User: The target is a nucleotidyltransferase domain-containing protein from Bacteroidota: MNNIISSNIEKIRLFFEMHKIERAFIFGSAVTGEFNEESDLDFLVRFQPDLDPLEKGELWWNLHDKLRDFFNREIDIVTENSLKNPYFIEELNETKELIYEKQD

The starting nanobody, numbered sequentially, is: DVQLVESGGGLVQPGGSLRLSCAASGRTFSLDVMGWFRQAPGKEREFIGAILWIGGVKYYALSEYGRFTISRDNSKNTLYLQMNSLRPEDTAVYYCAASETLPGGRARLYDYWGQGTLVTVSS

This is the structural model for those sequences.
């Protein structure tokens, strides 16, 4: 797990909990090892079920802003239901790392 | 199905301004997000920013702060990109895109695309 994530894991998990995230992964350069001061942080998230689209969108934008402000860098948040291409899904599954899963 | 048509591209001098429009038609009620990308010659498509289509929430994630503003016309299904203080490196084909999900800045994950409008910034 990349040090920028592991050093801040408790705060990151709190952000996800407050934004009704069921589970979250990091992917991209933070996992593949070419991470530097100018690299984006890429998150793949699944929201809790049964959220209405407006609430989900507002949570997505607020989470993005909170993470950007916290890390002071570009943030990208992709929802799991946006993943439709099976080749991209397979590529992502080989490189992603789980960082949060809601406990129940 | 959703159809997107960009307009407003053209030739502009450095330091100038340009406003791009994207008219959406069809099943626009199913959209979660609309946004802008650009592609310069020989480069990959670059995310400019997006707006939440249902709630009208604005999102602006660019390295070029303060020069570009994304907005929508609440009475029409039209997305805008206001570009100020244009530079030669802003020369690109600008694309409108839309999704029924929240794909972030990942172009390959957007469901609908316009044909693009060319912006050329040159003396």
């Amino acid at each position: 797990m990349n040090n920028i994530i592991s050093s801040n894991i408790e705060k990151i998990r709190l952000f996800f909990e407050m934004h009704k995230i069921e589970r979250a992964f990091i992917f991209g350069s933070a996992v593949t090892g070419e991470f530097n001061e100018e690299s984006d942080l890429d998150f793949l998230v699944r929201f809790q079920p049964d959220l209405d689209p407006l609430e989900k969108g507002e949570l997505w934008w607020n989470l993005h802003d909170k993470l950007r402000d916290f890390f002071n860098r570009e943030i990208d948040i992709v929802t799991e239901n946006s993943l439709k291409n099976p080749y991209f899904i397979e590529e992502l599954n080989e490189t992603k790392e789980l960082i949060y899963e809601k406990q129940d | 199905d959703v159809q997107l048509v960009e307009s407003g591209g053209g030739l502009v001098q450095p330091g100038g301004s340009l406003r791009l429009s994207c008219a959406a038609s069809g099943r626009t009620f199913s959209l979660d997000v609309m946004g802008w990308f650009r592609q310069a010659p020989g480069k990959e498509r670059e995310f400019i920013g997006a707006i939440l289509w249902i709630g009208g929430v604005k999102y602006y994630a660019l390295s070029e702060y303060g020069r570009f503003t994304i907005s929508r016309d609440n009475s029409k299904n039209t997305l805008y990109l206001q570009m100020n203080s244009l530079r030669p490196e802003d020369t690109a084909v600008y694309y409108c895109a839309a999704s029924e999900t929240l794909p972030g800045g990942r172009a390959r994950l957007y469901d609908y695309w316009g044909q693009g409008t060319l912006v050329t910034v040159s003396s």

Advisor: Every structure and binding effect here is computed, not measured.

User: In the binder's CDR3, L102 rests against target K56, W60 and T79, R106 salt-bridges target D42 and D76, and D111 pairs with target K84. Will L102A, R106D and D111R let it engage the target more strongly?

Advisor: No, far less strongly, by prediction. No reliable pose emerges. Both charge reversals probably turn attraction into repulsion, while alanine removes hydrophobic bulk.

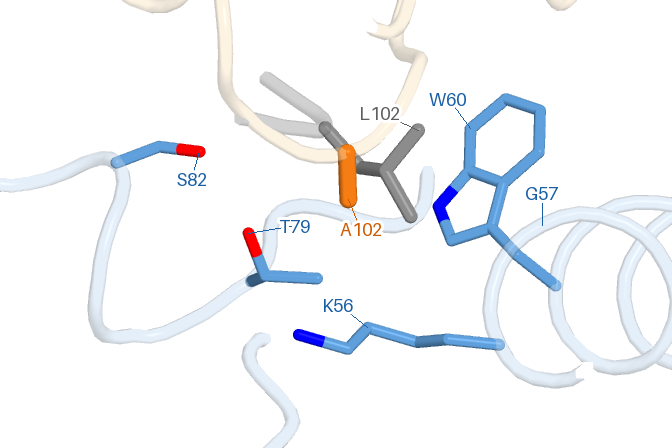
L102A is overlaid on the parent's pose, old side chain gray and new orange, with target K56, W60 and T79 in blue. Each close-up shows one of several predicted models, with close polar atoms joined by dashes; only those that persist from model to model count as bonds in the text.

User: L102 also hydrogen-bonds through its backbone to target T79 and S82, and R106 touches target F27. Would the L102E/R106Y mutant bind less well than the parent?

Advisor: Yes, predicted binding is much poorer, with no convincing placement. Glutamate likely suits the hydrophobic contact badly, and tyrosine cannot replace arginine's salt bridges.

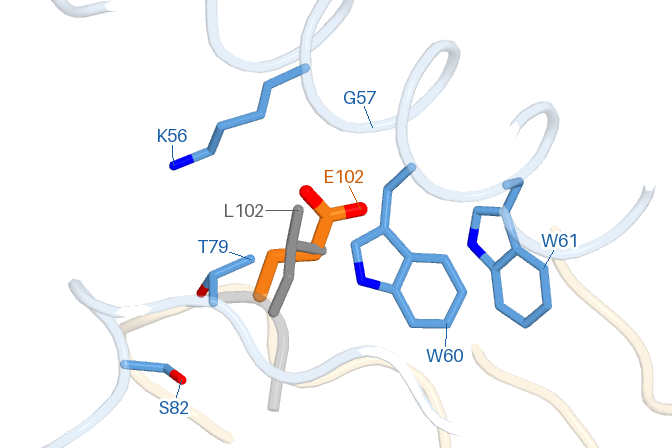
L102E appears beside target K56, W60 and T79.

User: In CDR2, L52 contacts target G57 and G55 grazes target L54; in CDR3, R108 meets target F88. Do L52Q, G55P and R108L weaken or strengthen the association?

Advisor: They strengthen it in the model, making this the parent. Q52 reaches target W61, L108 meets target N85, and P55 still grazes target L54. Proline may stiffen the loop, though no mutation's effect is isolated.

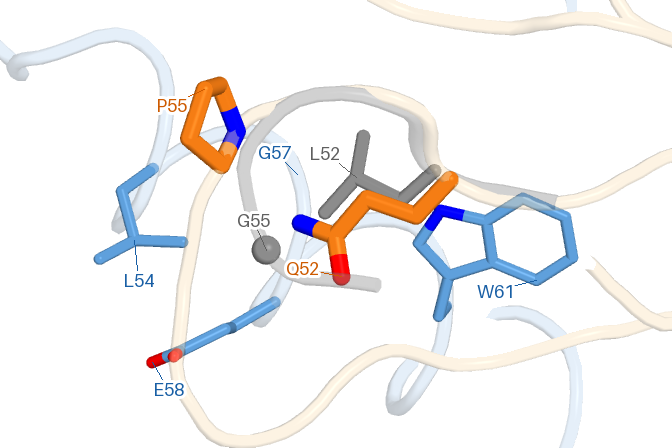
L52Q and G55P are shown with target L54, G57 and W61.

User: Q52 touches target W61, I54 contacts target P53 and L54, and CDR3's G104 skims target W60, D76 and I77. Do Q52F, I54Y and G104Y weaken or strengthen binding?

Advisor: They greatly weaken predicted binding, leaving the pose uncertain. Three aromatic rings may crowd the interface, particularly where glycine needs so little room.

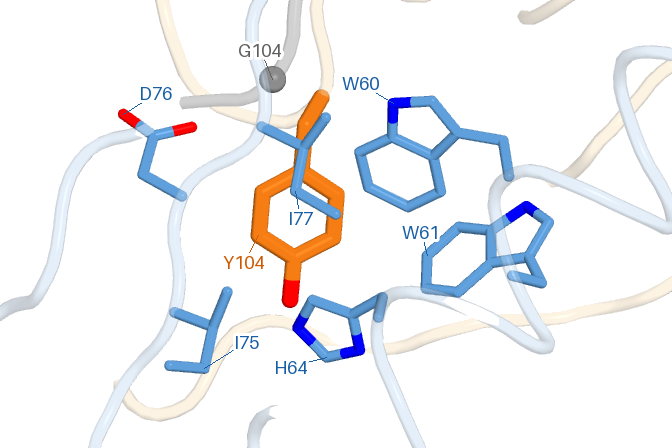
G104Y is drawn among target W60, D76 and I77.

User: Evaluate L102F with G104T against the parent, where both positions border target W60.

Advisor: This mutant probably underperforms by far. The pose shifts: F102 adds contact with target G57 and T104 hydrogen-bonds to target D76, but position 102 loses its backbone hydrogen bonds. Extra bulk may displace the loop.

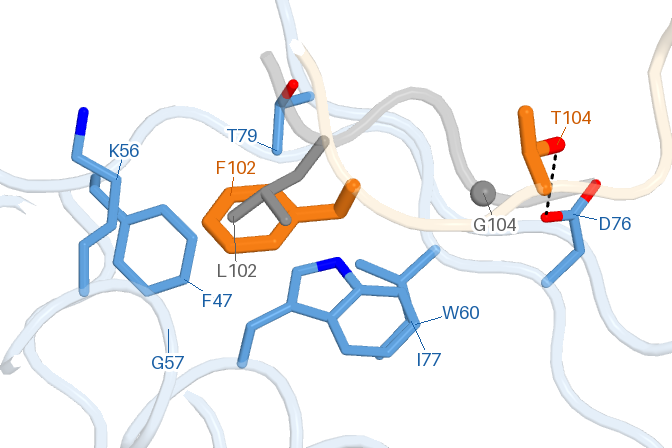
L102F and G104T appear with target W60, D76 and T79.

User: L102 leans on target K56, W60 and T79, and G105's backbone hydrogen-bonds to target D76. Will L102I and G105R tighten engagement?

Advisor: No, modelled engagement is far weaker. I102 keeps the backbone bonds but loses packing against target T79, while R105 salt-bridges target D40 and E74. Binder Y60 and L109 lose target E58 and L83, respectively. These mixed changes don't clearly explain the drop.

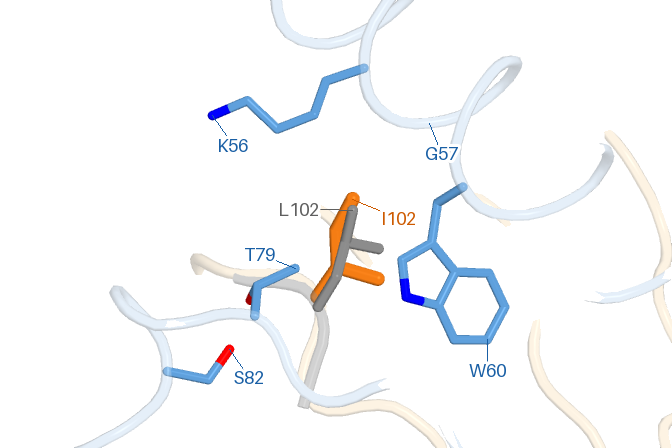
L102I is shown near target K56, W60 and T79.

User: In CDR3, T101 contacts target N81 and S82, R106 pairs with target D42 and D76, and L108 touches target N85. Would T101H/R106N/L108E bind less well?

Advisor: Yes, far less well in the prediction, with no dependable pose. Removing a positive charge and adding a negative one probably disfavors binding near the target's aspartates.

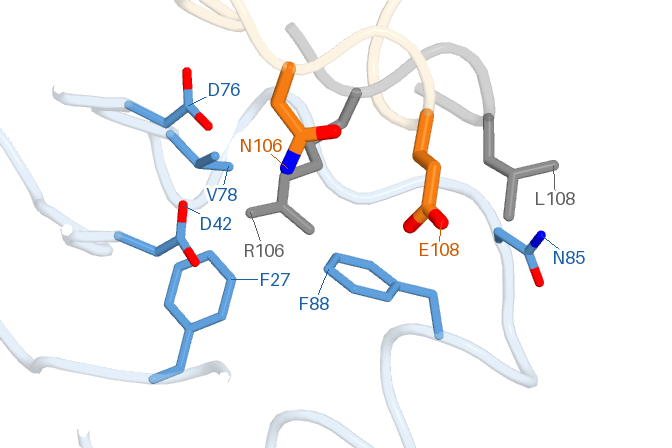
R106N and L108E appear with target D42, D76 and N85.

User: CDR2's V57 has no consistent contact, T101 hydrogen-bonds to target S82, and R106 lies against target F27 and F88. Does V57F/T101G/R106S weaken or strengthen the association?

Advisor: It sharply weakens the computed association, and placement is unresolved. Serine lacks arginine's reach and charge, and glycine may loosen CDR3.

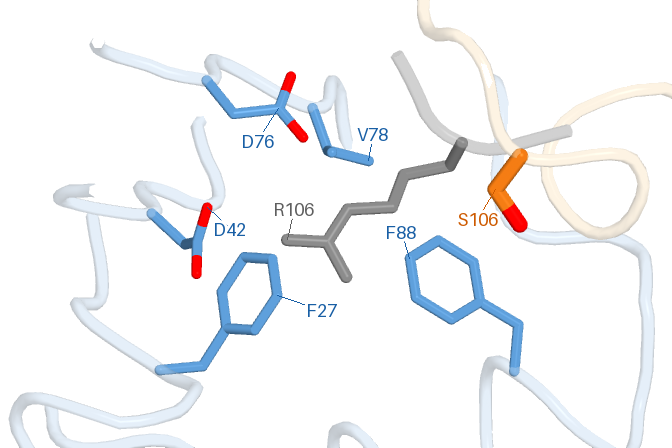
R106S is drawn with target F27, D42, D76 and F88.

User: Q52 meets target W61, and G105 holds target D76 through its backbone. Do Q52L and G105K weaken or strengthen binding?

Advisor: They strengthen predicted binding, and both carry forward. L52 contacts target G57, W60 and W61. K105 keeps the backbone bond, salt-bridges target E74 and hydrogen-bonds to target I75's backbone. Hydrophobic packing and charge pairing may both help, although L108 slips away from target N85.

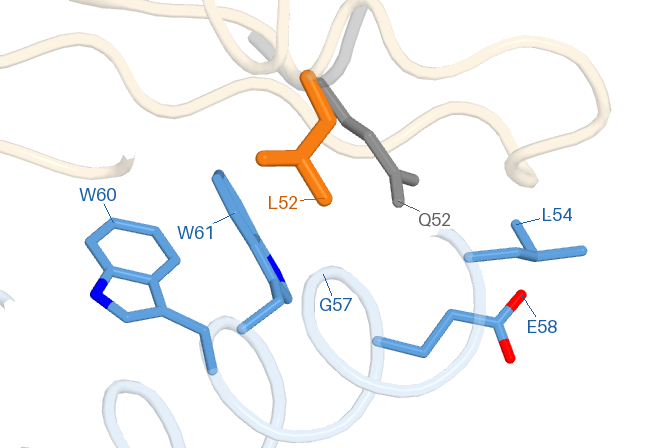
Q52L appears beside target G57, W60 and W61.

User: Evaluate L102N and G104H against this parent, where L102 contacts target W60 and T79, and G104 brushes target I77.

Advisor: The mutant is expected to underperform badly. N102 hydrogen-bonds to target T79 but loses the backbone bonds and target W60. H104 touches target S82, while T101 and K105 each lose a hydrogen bond. The loop probably sits differently.

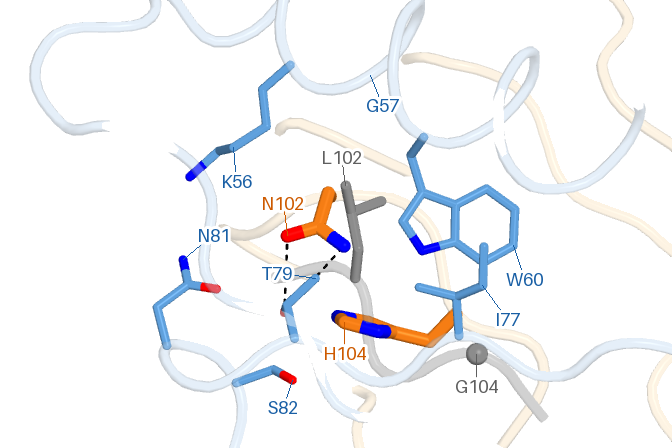
L102N and G104H are shown with target W60, T79 and S82.

User: CDR2's G56 grazes target L54, and CDR3's P103 skims target D76, I77, V78 and S82. Will G56V and P103W make engagement stronger?

Advisor: No, it is predicted to be much weaker, without a settled pose. Glycine and proline may shape their loops despite making little contact.

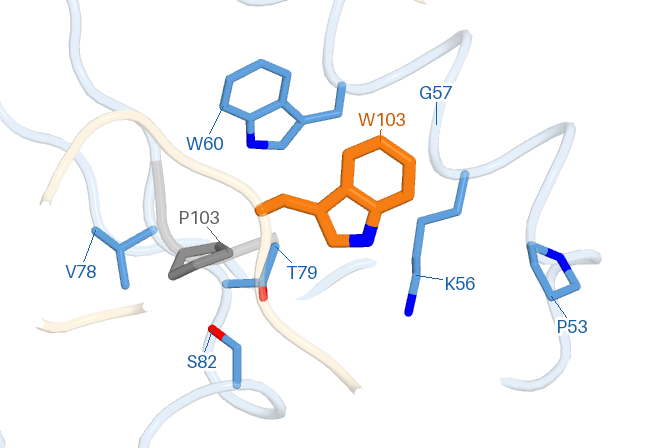
P103W is drawn near target W60, V78 and S82.

User: L102 sits against target W60, and R106 pairs with the target's aspartates. Would L102Y/R106W bind less well?

Advisor: Yes, modelled binding falls steeply, and no trustworthy pose results. The rings may fit poorly, and tryptophan offers no positive charge.

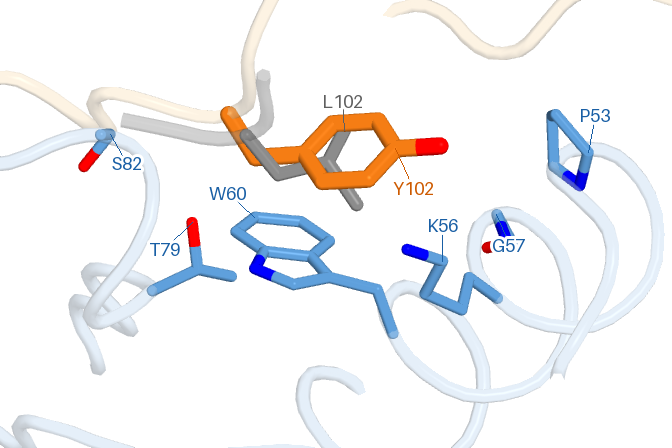
L102Y appears among target K56, W60 and T79.

User: P103 lightly touches target V78, and K105 pairs with target E74. Does P103L/K105G weaken or strengthen the association?

Advisor: It greatly weakens the predicted association, leaving placement unclear. Glycine forfeits the salt bridge, but earlier parents dock with G105, so losing proline's rigidity may also matter.

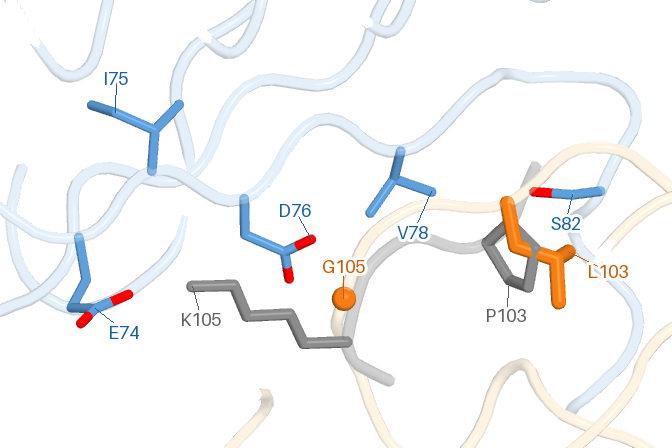
K105G and P103L are shown with target E74, D76 and V78.

User: G56 brushes target L54, and G104 brushes target W60, D76 and I77. Do G56D and G104A weaken or strengthen binding?

Advisor: They weaken computed binding severely. D56 finds no lasting partner, while A104 contacts target I77 and V78. Those contacts don't explain the loss; either loop may need glycine's backbone freedom.

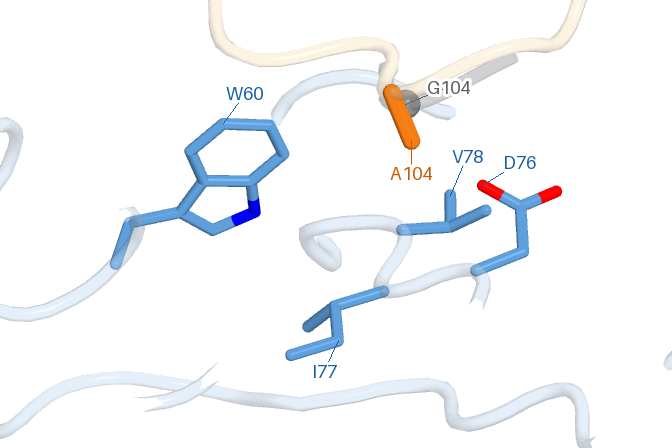
G104A is drawn beside target I77 and V78.

User: L108 grazes target N85, and L109 nestles against target S82, L83 and F88. How does L108S/L109S compare with the parent?

Advisor: It probably falls far short, with no reliable modelled pose. Small polar serines likely give up hydrophobic packing, especially at 109.

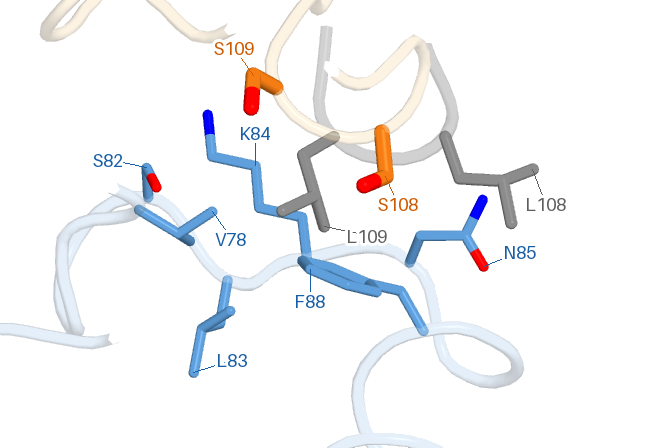
L108S and L109S appear with target L83, N85 and F88.

User: L52 contacts target G57, W60 and W61, K105 pairs with target E74, and L109 meets target F88. Will L52I, K105Y and L109M strengthen engagement?

Advisor: No, expected engagement is far weaker. M109 keeps leucine's partners, but I52 loses target W60, and Y105 trades the salt bridge for a hydrogen bond to target D40. Lost charge pairing and packing may both contribute.

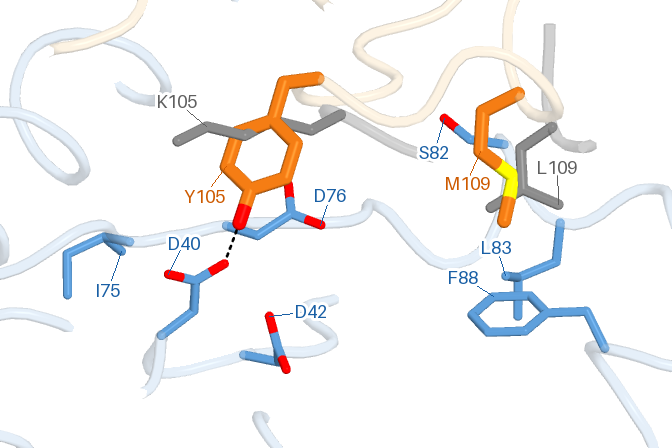
L109M and K105Y are shown with target D40, D76 and F88.

User: V57 now touches target L54, and L102 contacts target W60 and T79. Would V57P/L102I bind less well?

Advisor: No, it is predicted to bind better and becomes the parent. P57 skims target L54 and E58, while I102 contacts target K56 and W60, its backbone hydrogen-bonding to target T79 and S82. Binder V33 and A50 gain target W61, and K105 hydrogen-bonds to target H64. Proline may reseat CDR2, but the mutations aren't separated. Since L102I also appears in a much poorer mutant, its companions probably matter.

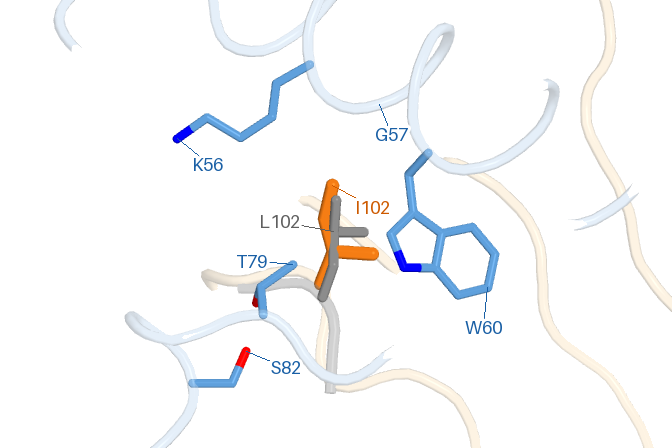
L102I is drawn with target K56, W60, T79 and S82.

User: Which design is best overall, and what does this target want?

Advisor: The last mutant, carrying G55P, V57P, L102I, G105K and R108L, is predicted to bind far better than the start: DVQLVESGGGLVQPGGSLRLSCAASGRTFSLDVMGWFRQAPGKEREFIGAILWIPGPKYYALSEYGRFTISRDNSKNTLYLQMNSLRPEDTAVYYCAASETIPGKRALLYDYWGQGTLVTVSS

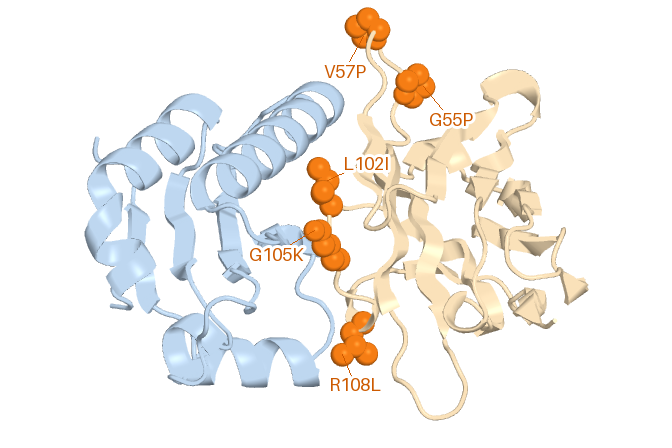
The final complex shows the target pale blue, the binder pale orange and the changed side chains as orange spheres.

The predictions favor positive CDR3 side chains facing the target's acidic patch: K105 for target E74, and R106 for target D42 and D76. They favor leucine or isoleucine at binder 102 against target W60, T101 hydrogen-bonding to target S82, and hydrophobic L109 against target F88. Binder V33, A50, L52 and framework Y60 and L62 supply nonpolar packing around target W61, while I54 covers target P53 and L54.

They disfavor replacing binder R106 or P103, enlarging G56 or G104, and putting tiny, polar or aromatic residues at 102. Each warning is an inference from mutants that combine several changes.